The target was a gammaproteobacterial protein containing an antitoxin domain of the AbiEi family, which belongs to type IV toxin-antitoxin systems. The site examined spanned several of its helices and the neighbouring strands and loops.

Target sequence: MKSTSDSILRRIRAKQRGWVFTPKDFLDIAPRNTVGVTLLRLVEKGIIRKIGHGIYDFPVKHSKLGTLSANPDAIARAIASKKGDTIRPGGAQLANQLGFDDQVSATPSYIVSGVSRQKTIANYPIKFSHSKFMNNIPLNPNVIKVLNALNHIGKDHITEDMVQKSKKILSQRDKAQLKKILNQLPDWMIYVVLKIIGK

The starting design was a helical minibinder of 82 residues that could not be placed on the target with confidence.

Starting sequence: SIEREVIGMFRSVDELDLFYFIFDQVAEERGIDRRQVRRIEDAFDAGDYERMVRLMRRQLRKVGVPFMEFARASAREIRRLR

Modelled complex:
Amino acid sequence: MKSTSDSILRRIRAKQRGWVFTPKDFLDIAPRNTVGVTLLRLVEKGIIRKIGHGIYDFPVKHSKLGTLSANPDAIARAIASKKGDTIRPGGAQLANQLGFDDQVSATPSYIVSGVSRQKTIANYPIKFSHSKFMNNIPLNPNVIKVLNALNHIGKDHITEDMVQKSKKILSQRDKAQLKKILNQLPDWMIYVVLKIIGK
Amino acid sequence: SIEREVIGMFRSVDELDLFYFIFDQVAEERGIDRRQVRRIEDAFDAGDYERMVRLMRRQLRKVGVPFMEFARASAREIRRLR
């Protein structure tokens, strides 16, 4: 029978350097308090790093740069997982990904099922935004992406180019879904969506 | 205050972290609303430990767990585990 510490350490090594994790990732092995104490002991031994409340990593080591900072996207995913939230890229990130906006945000943002907040972990600011449209409407993935990106851009800044890009991204099924939910959208967004689903 | 007394039972922020994990386990066993547990974790994340303890006390009262006994038992358990 392997000890709790051995089982936890084996999973950490199997996930490889760069993994950002929480005690929740080991609750199949041991109770929360036992996992918590085990992780703190591994930090004391220098095997893993504690980078925030309940957030740990197996740090990447570089021959010239030393121990690297944790990846911000991995940190955001671990924070969301710690709180039991689903996570998606935020409207600014989606607008950039869809080509609506050339600007890359210095503060990464994410849409979560939980409460809006901003946190700084390992000196990296991360913004979490709640969106009732995205969490309460069972929408196709690309519909969610387009609506969040348009919402970020805002009614006064929607261009014909954005409409054409949206038409290309969305399937017939996506457009049918948009048609069904028109009355759930803000008035300005209805006009934009009508352009997207029309000819 | 009761909140400050409880906080004083723990020797570090790491022990408060472990105290939260013990609470989270009890909360799951007793069926405490996960939204309320999230509010408690958010208070801890913000460094508002008095609010964290106040919210814990409110929730444990709802499920019949005597708070001061829980806090003292948690502190003893953390020392035994360390």
């Amino acid at each position: 029978m392997k000890s709790t510490s051995d089982s936890i350490l084996r999973r950490i090594r199997a996930k490889q350097r760069g993994w950002v994790f929480t005690p929740k990732d080991f609750l199949d092995i041991a109770p929360r308090n036992t996992v918590g104490v085990t992780l703190l002991r591994l930090v004391e031994k220098g095997i893993i790093r504690k980078i925030g409340h309940g957030i740990y990593d197996f740090p990447v080591k570089h021959s010239k740069l030393g121990t690297l900072s944790a990846n911000p996207d991995a940190i955001a995913r671990a924070i969301a997982s710690k709180k039991g939230d689903t996570i998606r890229p935020g409207g600014a990130q989606l607008a950039n990904q869809l080509g609506f906006d050339d600007q890359v945000s210095a503060t990464p943002s994410y849409i979560v099922s939980g409460v809006s907040r901003q946190k700084t972990i390992a000196n990296y600011p991360i913004k979490f935004s709640h969106s009732k449209f995205m969490n309460n409407i069972p929408l196709n993935p690309n519909v969610i992406k387009v609506l969040n990106a348009l919402n970020h851009i805002g009614k006064d800044h929607i261009t014909e180019d954005m409409v054409q890009k949206s038409k290309k991204i969305l399937s017939q099924r996506d457009k049918a879904q948009l048609k069904k939910i028109l009355n759930q959208l803000p008035d300005w967004m209805i006009y934009v969506v009508l352009k997207i689903i029309g000819k | 205050s009761i909140e400050r007394e409880v906080i004083g039972m723990f020797r570090s922020v790491d022990e408060l972290d472990l105290f939260y994990f013990i609470f989270d386990q009890v909360a799951e066993e007793r069926g405490i609303d996960r939204r309320q547990v999230r509010r408690i974790e958010d208070a801890f994340d913000a460094g508002d430990y008095e609010r964290m303890v106040r919210l814990m006390r409110r929730q444990l009262r709802k499920v019949g767990v005597p708070f001061m006994e829980f806090a003292r038992a948690s502190a003893r358990e953390i020392r035994r585990l360390r």

All structures and binding effects described here were computed, and none was measured. Each variant added one mutation to the best design so far, the incumbent, and was compared with it.

The first variant carried isoleucine in place of Asp17, in binder helix 2, where the uncertain starting pose left the aspartate's partners unknown. The mutation was predicted to impair binding and was dropped. This variant also lacked a reliable pose, so contacts could not explain the result.

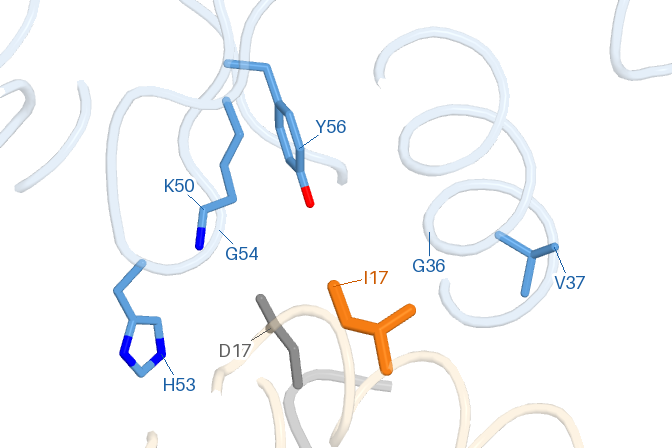
Isoleucine (orange) in place of binder Asp17 (gray), with target residues including Lys50, His53 and Tyr56 in blue. Throughout, dashed lines are the polar contacts of just the one model drawn; the discussion ignores those that don't recur across predictions.

Aspartate was next put in place of Arg38, in binder helix 3, whose contacts were likewise undefined. Predicted affinity increased greatly, and the variant became the incumbent. The binder now adopted a confident pose, with Asp38 forming salt bridges to target Lys83 and Arg117 and resting against the latter. Arginine had probably been repelled by these positive side chains, so reversing the charge would have exchanged repulsion for attraction.

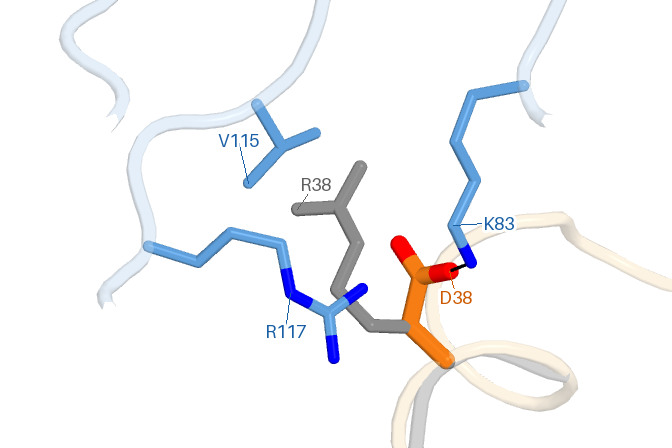
Aspartate in place of binder Arg38, with the old binder laid onto the new pose, near target Lys83, Val115 and Arg117.

Binder Tyr20, in helix 2, lay against target His53. Arginine in its place was predicted to be deleterious and was not kept. Arg20 sat close to target Lys82, and a salt bridge between binder Asp24 and target Arg32 disappeared. The likely cost was trading a ring that packed on the histidine for a positive charge beside a lysine.

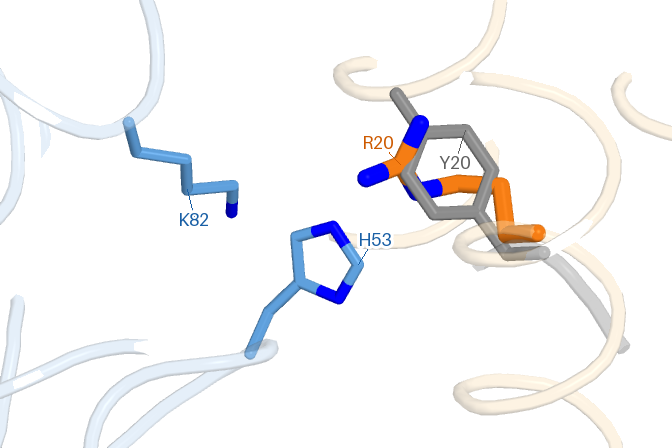
Arginine in place of binder Tyr20, with target His53 and Lys82.

Phenylalanine in place of Tyr20 removed only the hydroxyl from the ring touching target His53. This was predicted to improve binding and was carried forward with Asp38. Phe20 kept the histidine contact while its surroundings adjusted: binder Phe21 met target Gly36, binder Asp24 hydrogen-bonded to His53, and binder Arg34 leaned on target Lys83. Hydrogen bonds from binder Asp17 to the target Gly54 backbone and from binder Glu41 to His53 were lost. A wholly nonpolar side chain may have fitted better because it had no hydroxyl to strip of water.

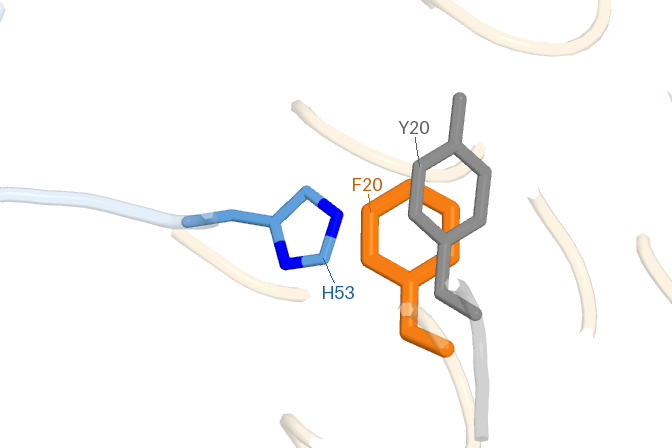
Phenylalanine in place of binder Tyr20, beside target His53.

The next variant had glycine in place of Asp14, a helix 2 residue that touched target Leu40 and paired with target Lys50, but also lay near the like charge of target Glu44. It was expected to be a stronger binder and became the incumbent. Gly14 only grazed Leu40. Binder Asp17 now packed against Lys50 instead of forming a salt bridge with it, and binder Arg34 lost its contacts with target Lys83. Relief of repulsion from Glu44 plausibly outweighed these losses and glycine's usual cost to a helix.

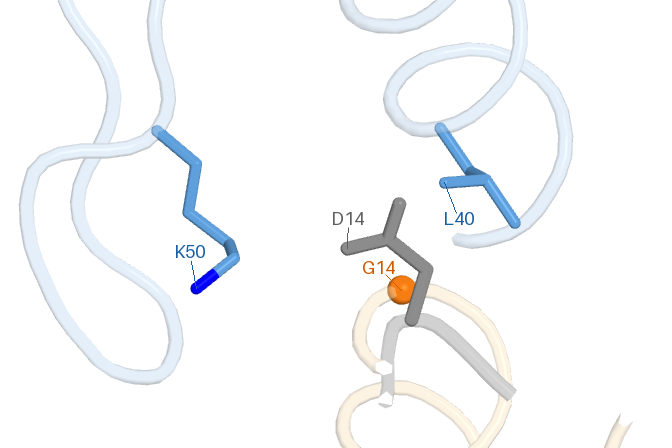
Glycine in place of binder Asp14, with target Leu40 and Lys50.

At the binder's C-terminus, Arg82 formed a salt bridge with target Glu44 and a hydrogen bond from its backbone to target Arg41. Glutamate in its place was predicted to be neutral, and the incumbent stood. Glu82 lost both interactions and merely brushed target Val37 and Arg41. Chain ends are often mobile and exposed to water, which may have made these bonds worth little.

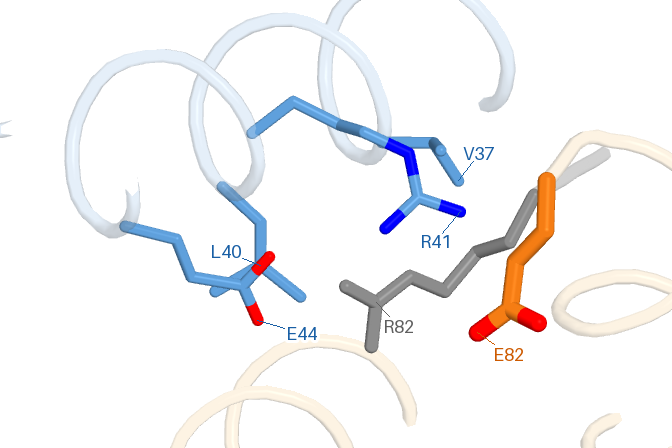
Glutamate in place of binder Arg82, with target Val37, Leu40, Arg41 and Glu44.

Glutamine was tried in place of Leu81, in binder helix 5, which rested on target Asn33 and Val37 and bonded through its backbone to target Arg41. Predicted affinity was essentially unchanged, so leucine stayed. Gln81 kept the Val37 and Arg41 contacts and added packing and a hydrogen bond with target Thr34. Binder Arg82 reached target Leu40, while binder Glu77 lost its hydrogen bond to Asn33. The gains and losses may have cancelled.

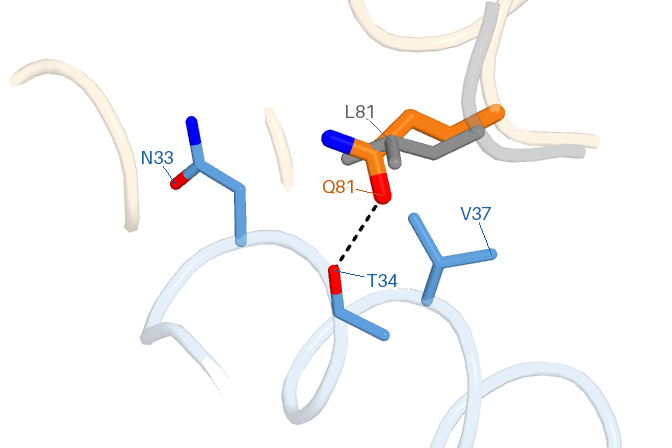
Glutamine in place of binder Leu81, with target Asn33, Thr34 and Val37.

Arginine in place of Leu81 brought a charge to the same contact with target Asn33 and Val37. It was predicted to be neutral and was not adopted. Arg81 preserved the leucine's contacts and hydrogen-bonded to target Thr34. However, binder Leu18 left target Leu40, and binder Glu77 and Arg82 lost their hydrogen bonds to target Asn33 and Arg41, respectively. The methylene groups of arginine, like those of glutamine, could apparently stand in for leucine against Val37.

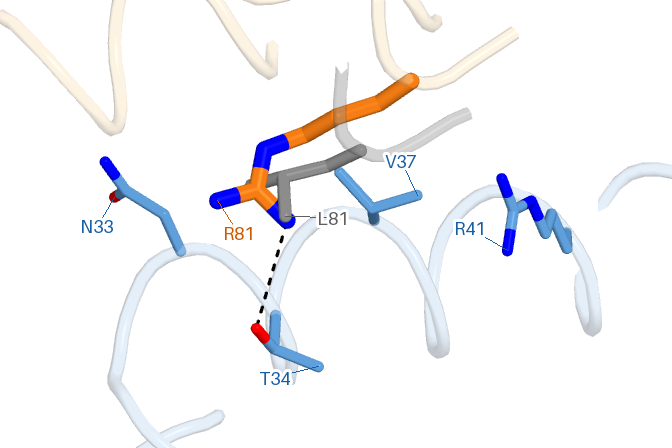
Arginine in place of binder Leu81, with target Asn33, Thr34, Val37 and Arg41.

Binder Ile22, in helix 2, made only glancing contact with target Arg32 and Asn33. With histidine in its place, the variant was expected to bind about as well as the incumbent, which was retained. His22 packed against Asn33 and hydrogen-bonded to it, and binder Glu77 also settled against that residue. A hydrogen bond at the rim of an interface largely replaces one to water, which could account for the lack of benefit.

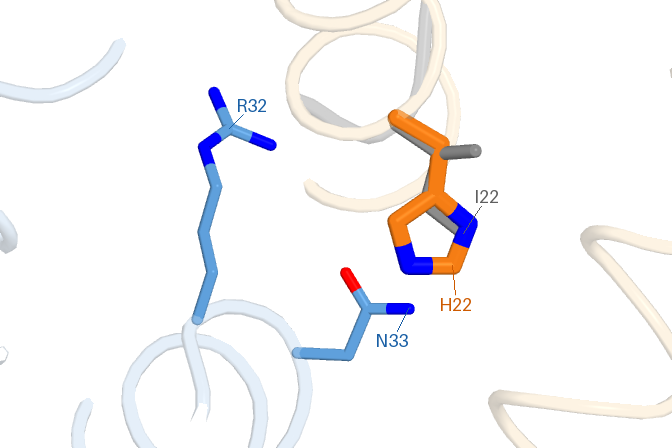
Histidine in place of binder Ile22, near target Arg32 and Asn33.

Proline was put in place of Arg34, a helix 3 residue that formed a salt bridge with target Asp85. Predicted affinity hardly moved, and the mutation was set aside. Pro34 had no persistent target contact. Binder Glu41 also lost its salt bridges to target Lys83 and Arg117, and binder Glu77 its bond to target Asn33. The Asp85 pairing thus seemed dispensable, and proline may have been tolerated because it lay near the start of the helix.

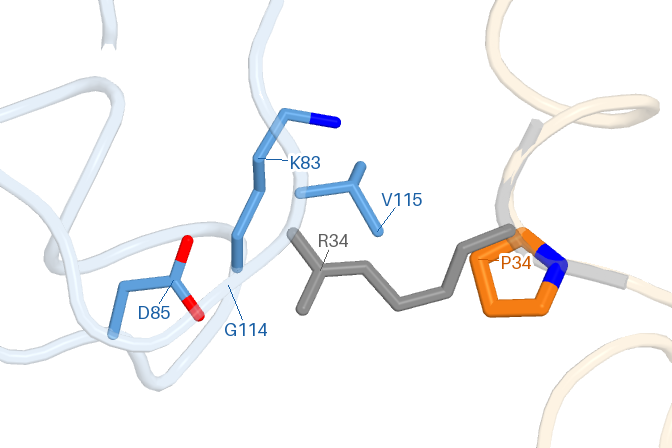
Proline in place of binder Arg34, with target Lys83, Asp85, Gly114 and Val115.

Lysine in place of Asp42 reversed a helix 3 charge that had paired with target Arg117 and Lys119. The mutation was predicted to be neutral and was not carried forward. Lys42 made no lasting contact, and binder Asp38 and Glu41 both lost their hold on Arg117. The contacts did not explain why so much could be lost without a predicted penalty, although Asp38 did keep its salt bridge to target Lys83.

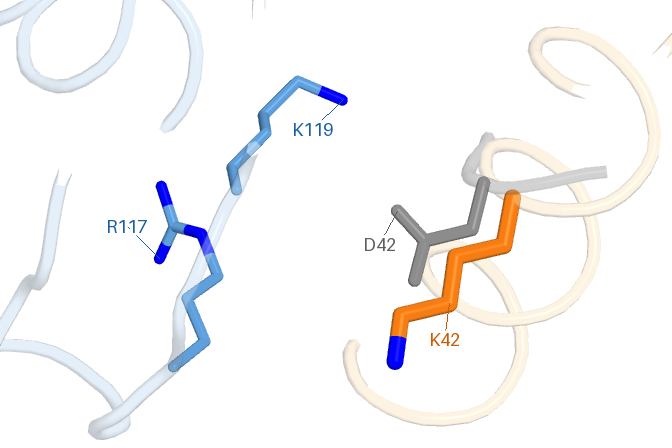
Lysine in place of binder Asp42, with target Arg117 and Lys119.

Another variant had asparagine in place of Arg34, the binder's partner for target Asp85. No appreciable change in binding was predicted, and the incumbent remained. Like proline, Asn34 did not engage the target steadily, and binder Glu41 again lost its salt bridges to target Lys83 and Arg117. Agreement between such different replacements suggested that the arginine contributed little.

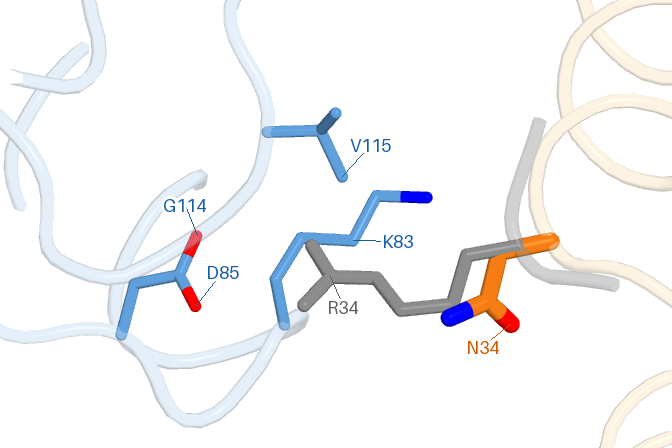
Asparagine in place of binder Arg34, with target Lys83, Asp85, Gly114 and Val115.

Binder Glu41, in helix 3, touched target His53 and formed salt bridges with target Lys82, Lys83, Arg117 and Lys119. Tryptophan in its place left predicted affinity about the same and was not kept. Trp41 lay against target His53, Ile79, Lys83 and Lys119, while binder Arg34 bonded to the Lys83 backbone and binder Glu77 packed against target Asn33. Contact between the indole ring and nonpolar surfaces, including the lysines' carbon chains, may have compensated for the lost charge pairs.

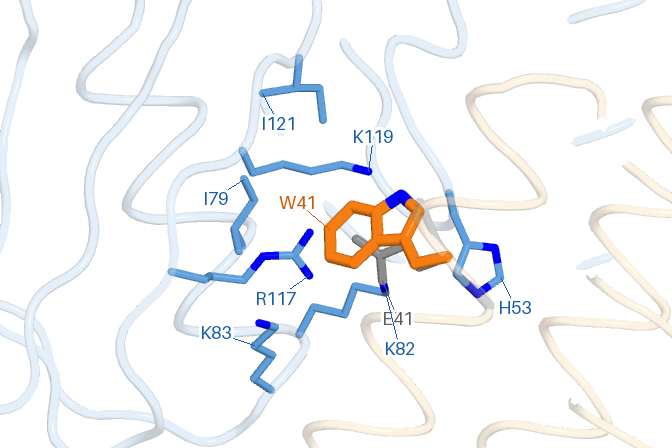
Tryptophan in place of binder Glu41, among target residues including His53, Ile79, Lys83 and Lys119.

Leucine was tried in place of Glu15, a helix 2 residue that scarcely reached target Leu40. It was predicted to be neutral, so glutamate stayed. Leu15 made fuller contact with Leu40, while binder Glu77 lost its hydrogen bond to target Asn33. The added hydrophobic contact was perhaps too peripheral to matter.

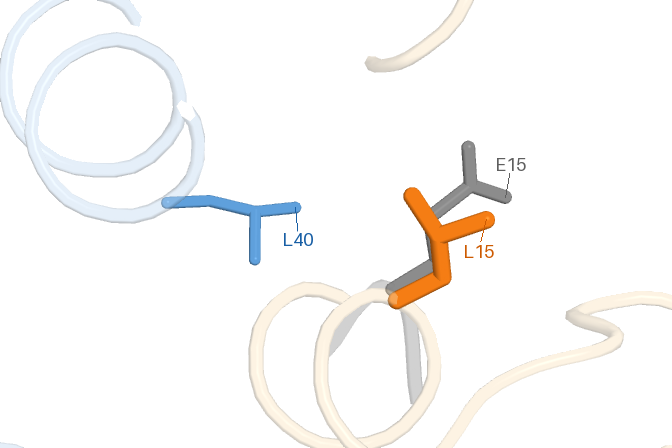
Leucine in place of binder Glu15, beside target Leu40.

Asparagine in place of Asp24 removed the charge from a helix 2 residue that both packed against target His53 and hydrogen-bonded to it. The variant was expected to be neither a stronger nor a weaker binder, and the incumbent held. Asn24 kept the hydrogen bond but not the packing, suggesting that a neutral polar group served as well as a carboxylate.

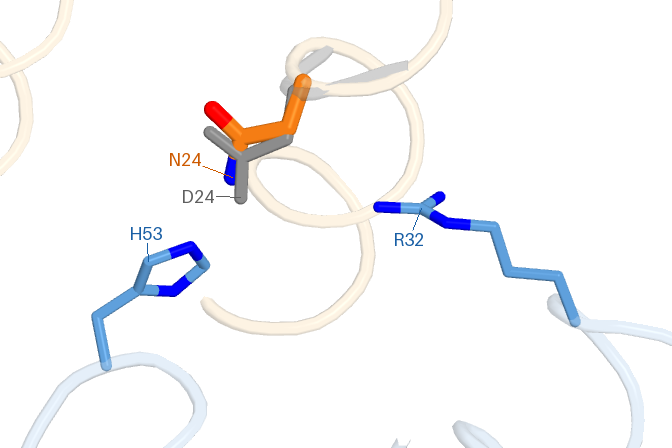
Asparagine in place of binder Asp24, with target Arg32 and His53.

Leucine in place of Phe20 exchanged the binder's ring against target His53 for a branched aliphatic side chain. Predicted affinity was similar, and phenylalanine was retained. Leu20 still rested on His53, binder Arg34 gained contact with target Lys83, and binder Glu41 lost its salt bridge to target Arg117. Together with the tyrosine and arginine variants, this implied that the position favored nonpolar character without needing an aromatic ring.

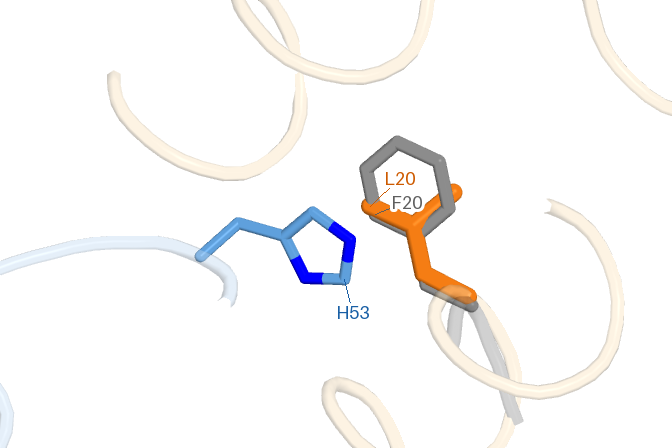
Leucine in place of binder Phe20, beside target His53.

Glutamate in place of Asp42 lengthened the binder's acidic partner for target Arg117 and Lys119 by a methylene group. The mutation was predicted to be neutral and was not adopted. Despite its conserved charge, Glu42 held no stable target contact, and binder Asp38 and Glu41 parted from Arg117, as they had with lysine here. These salt bridges appeared sensitive to geometry but of little net value.

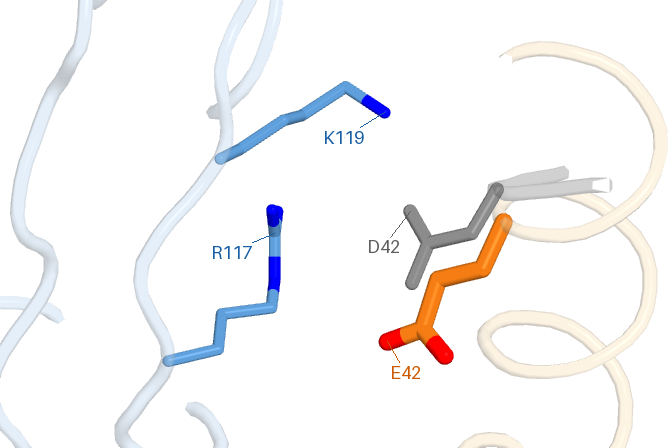
Glutamate in place of binder Asp42, with target Arg117 and Lys119.

The best design overall carried glycine in place of Asp14, phenylalanine in place of Tyr20 and aspartate in place of Arg38. It had a confidently modelled interface and was expected to be a far stronger binder than the starting design.

Final sequence: SIEREVIGMFRSVGELDLFFFIFDQVAEERGIDRRQVDRIEDAFDAGDYERMVRLMRRQLRKVGVPFMEFARASAREIRRLR

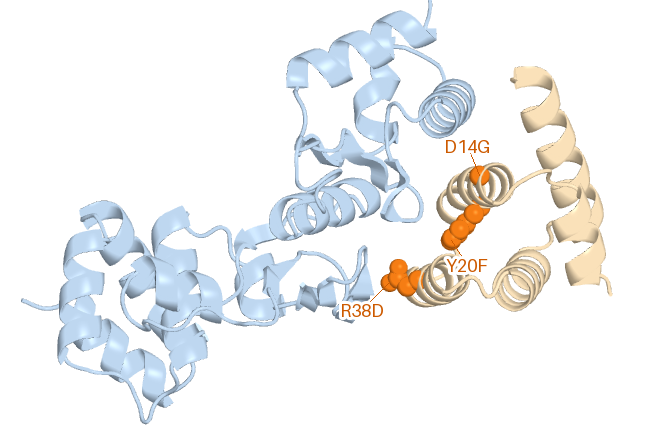
The whole final complex, with the target pale blue, the binder pale orange and the side chains that differ from the start as orange spheres.

Above all, the predictions favored an acidic residue at binder position 38, facing target Lys83 and Arg117. Binder Glu41, Asp42 and Asp45 extended this acidic face of helix 3 across the target's basic patch, although position 41 also accepted tryptophan, and position 42 glutamate or even lysine. Target His53 formed another center of the modelled interface, surrounded by binder Asp17, Phe20, Asp24, Glu41 and Phe44. There the predictions favored nonpolar phenylalanine or leucine at position 20, and allowed either aspartate or asparagine as the hydrogen-bonding group at position 24.

Elsewhere on helix 2, binder Leu18 covered target Gly36, Val37 and Leu40, and binder Phe21 lay against target Pro23, Arg32 and Gly36. Both suggested a place for hydrophobic side chains, though neither was varied. At binder position 14, near target Glu44, uncharged glycine was preferred to aspartate. Binder positions 15, 22, 34, 81 and 82 tolerated the replacements tried, and extra contacts there brought no predicted gain. The choices that the predictions disfavored in the binder were mostly like charges close to the target's own: arginine at 38 or 20, and aspartate at 14. They also disfavored tyrosine at 20 and, on the less certain evidence of a design without a reliable pose, isoleucine at 17.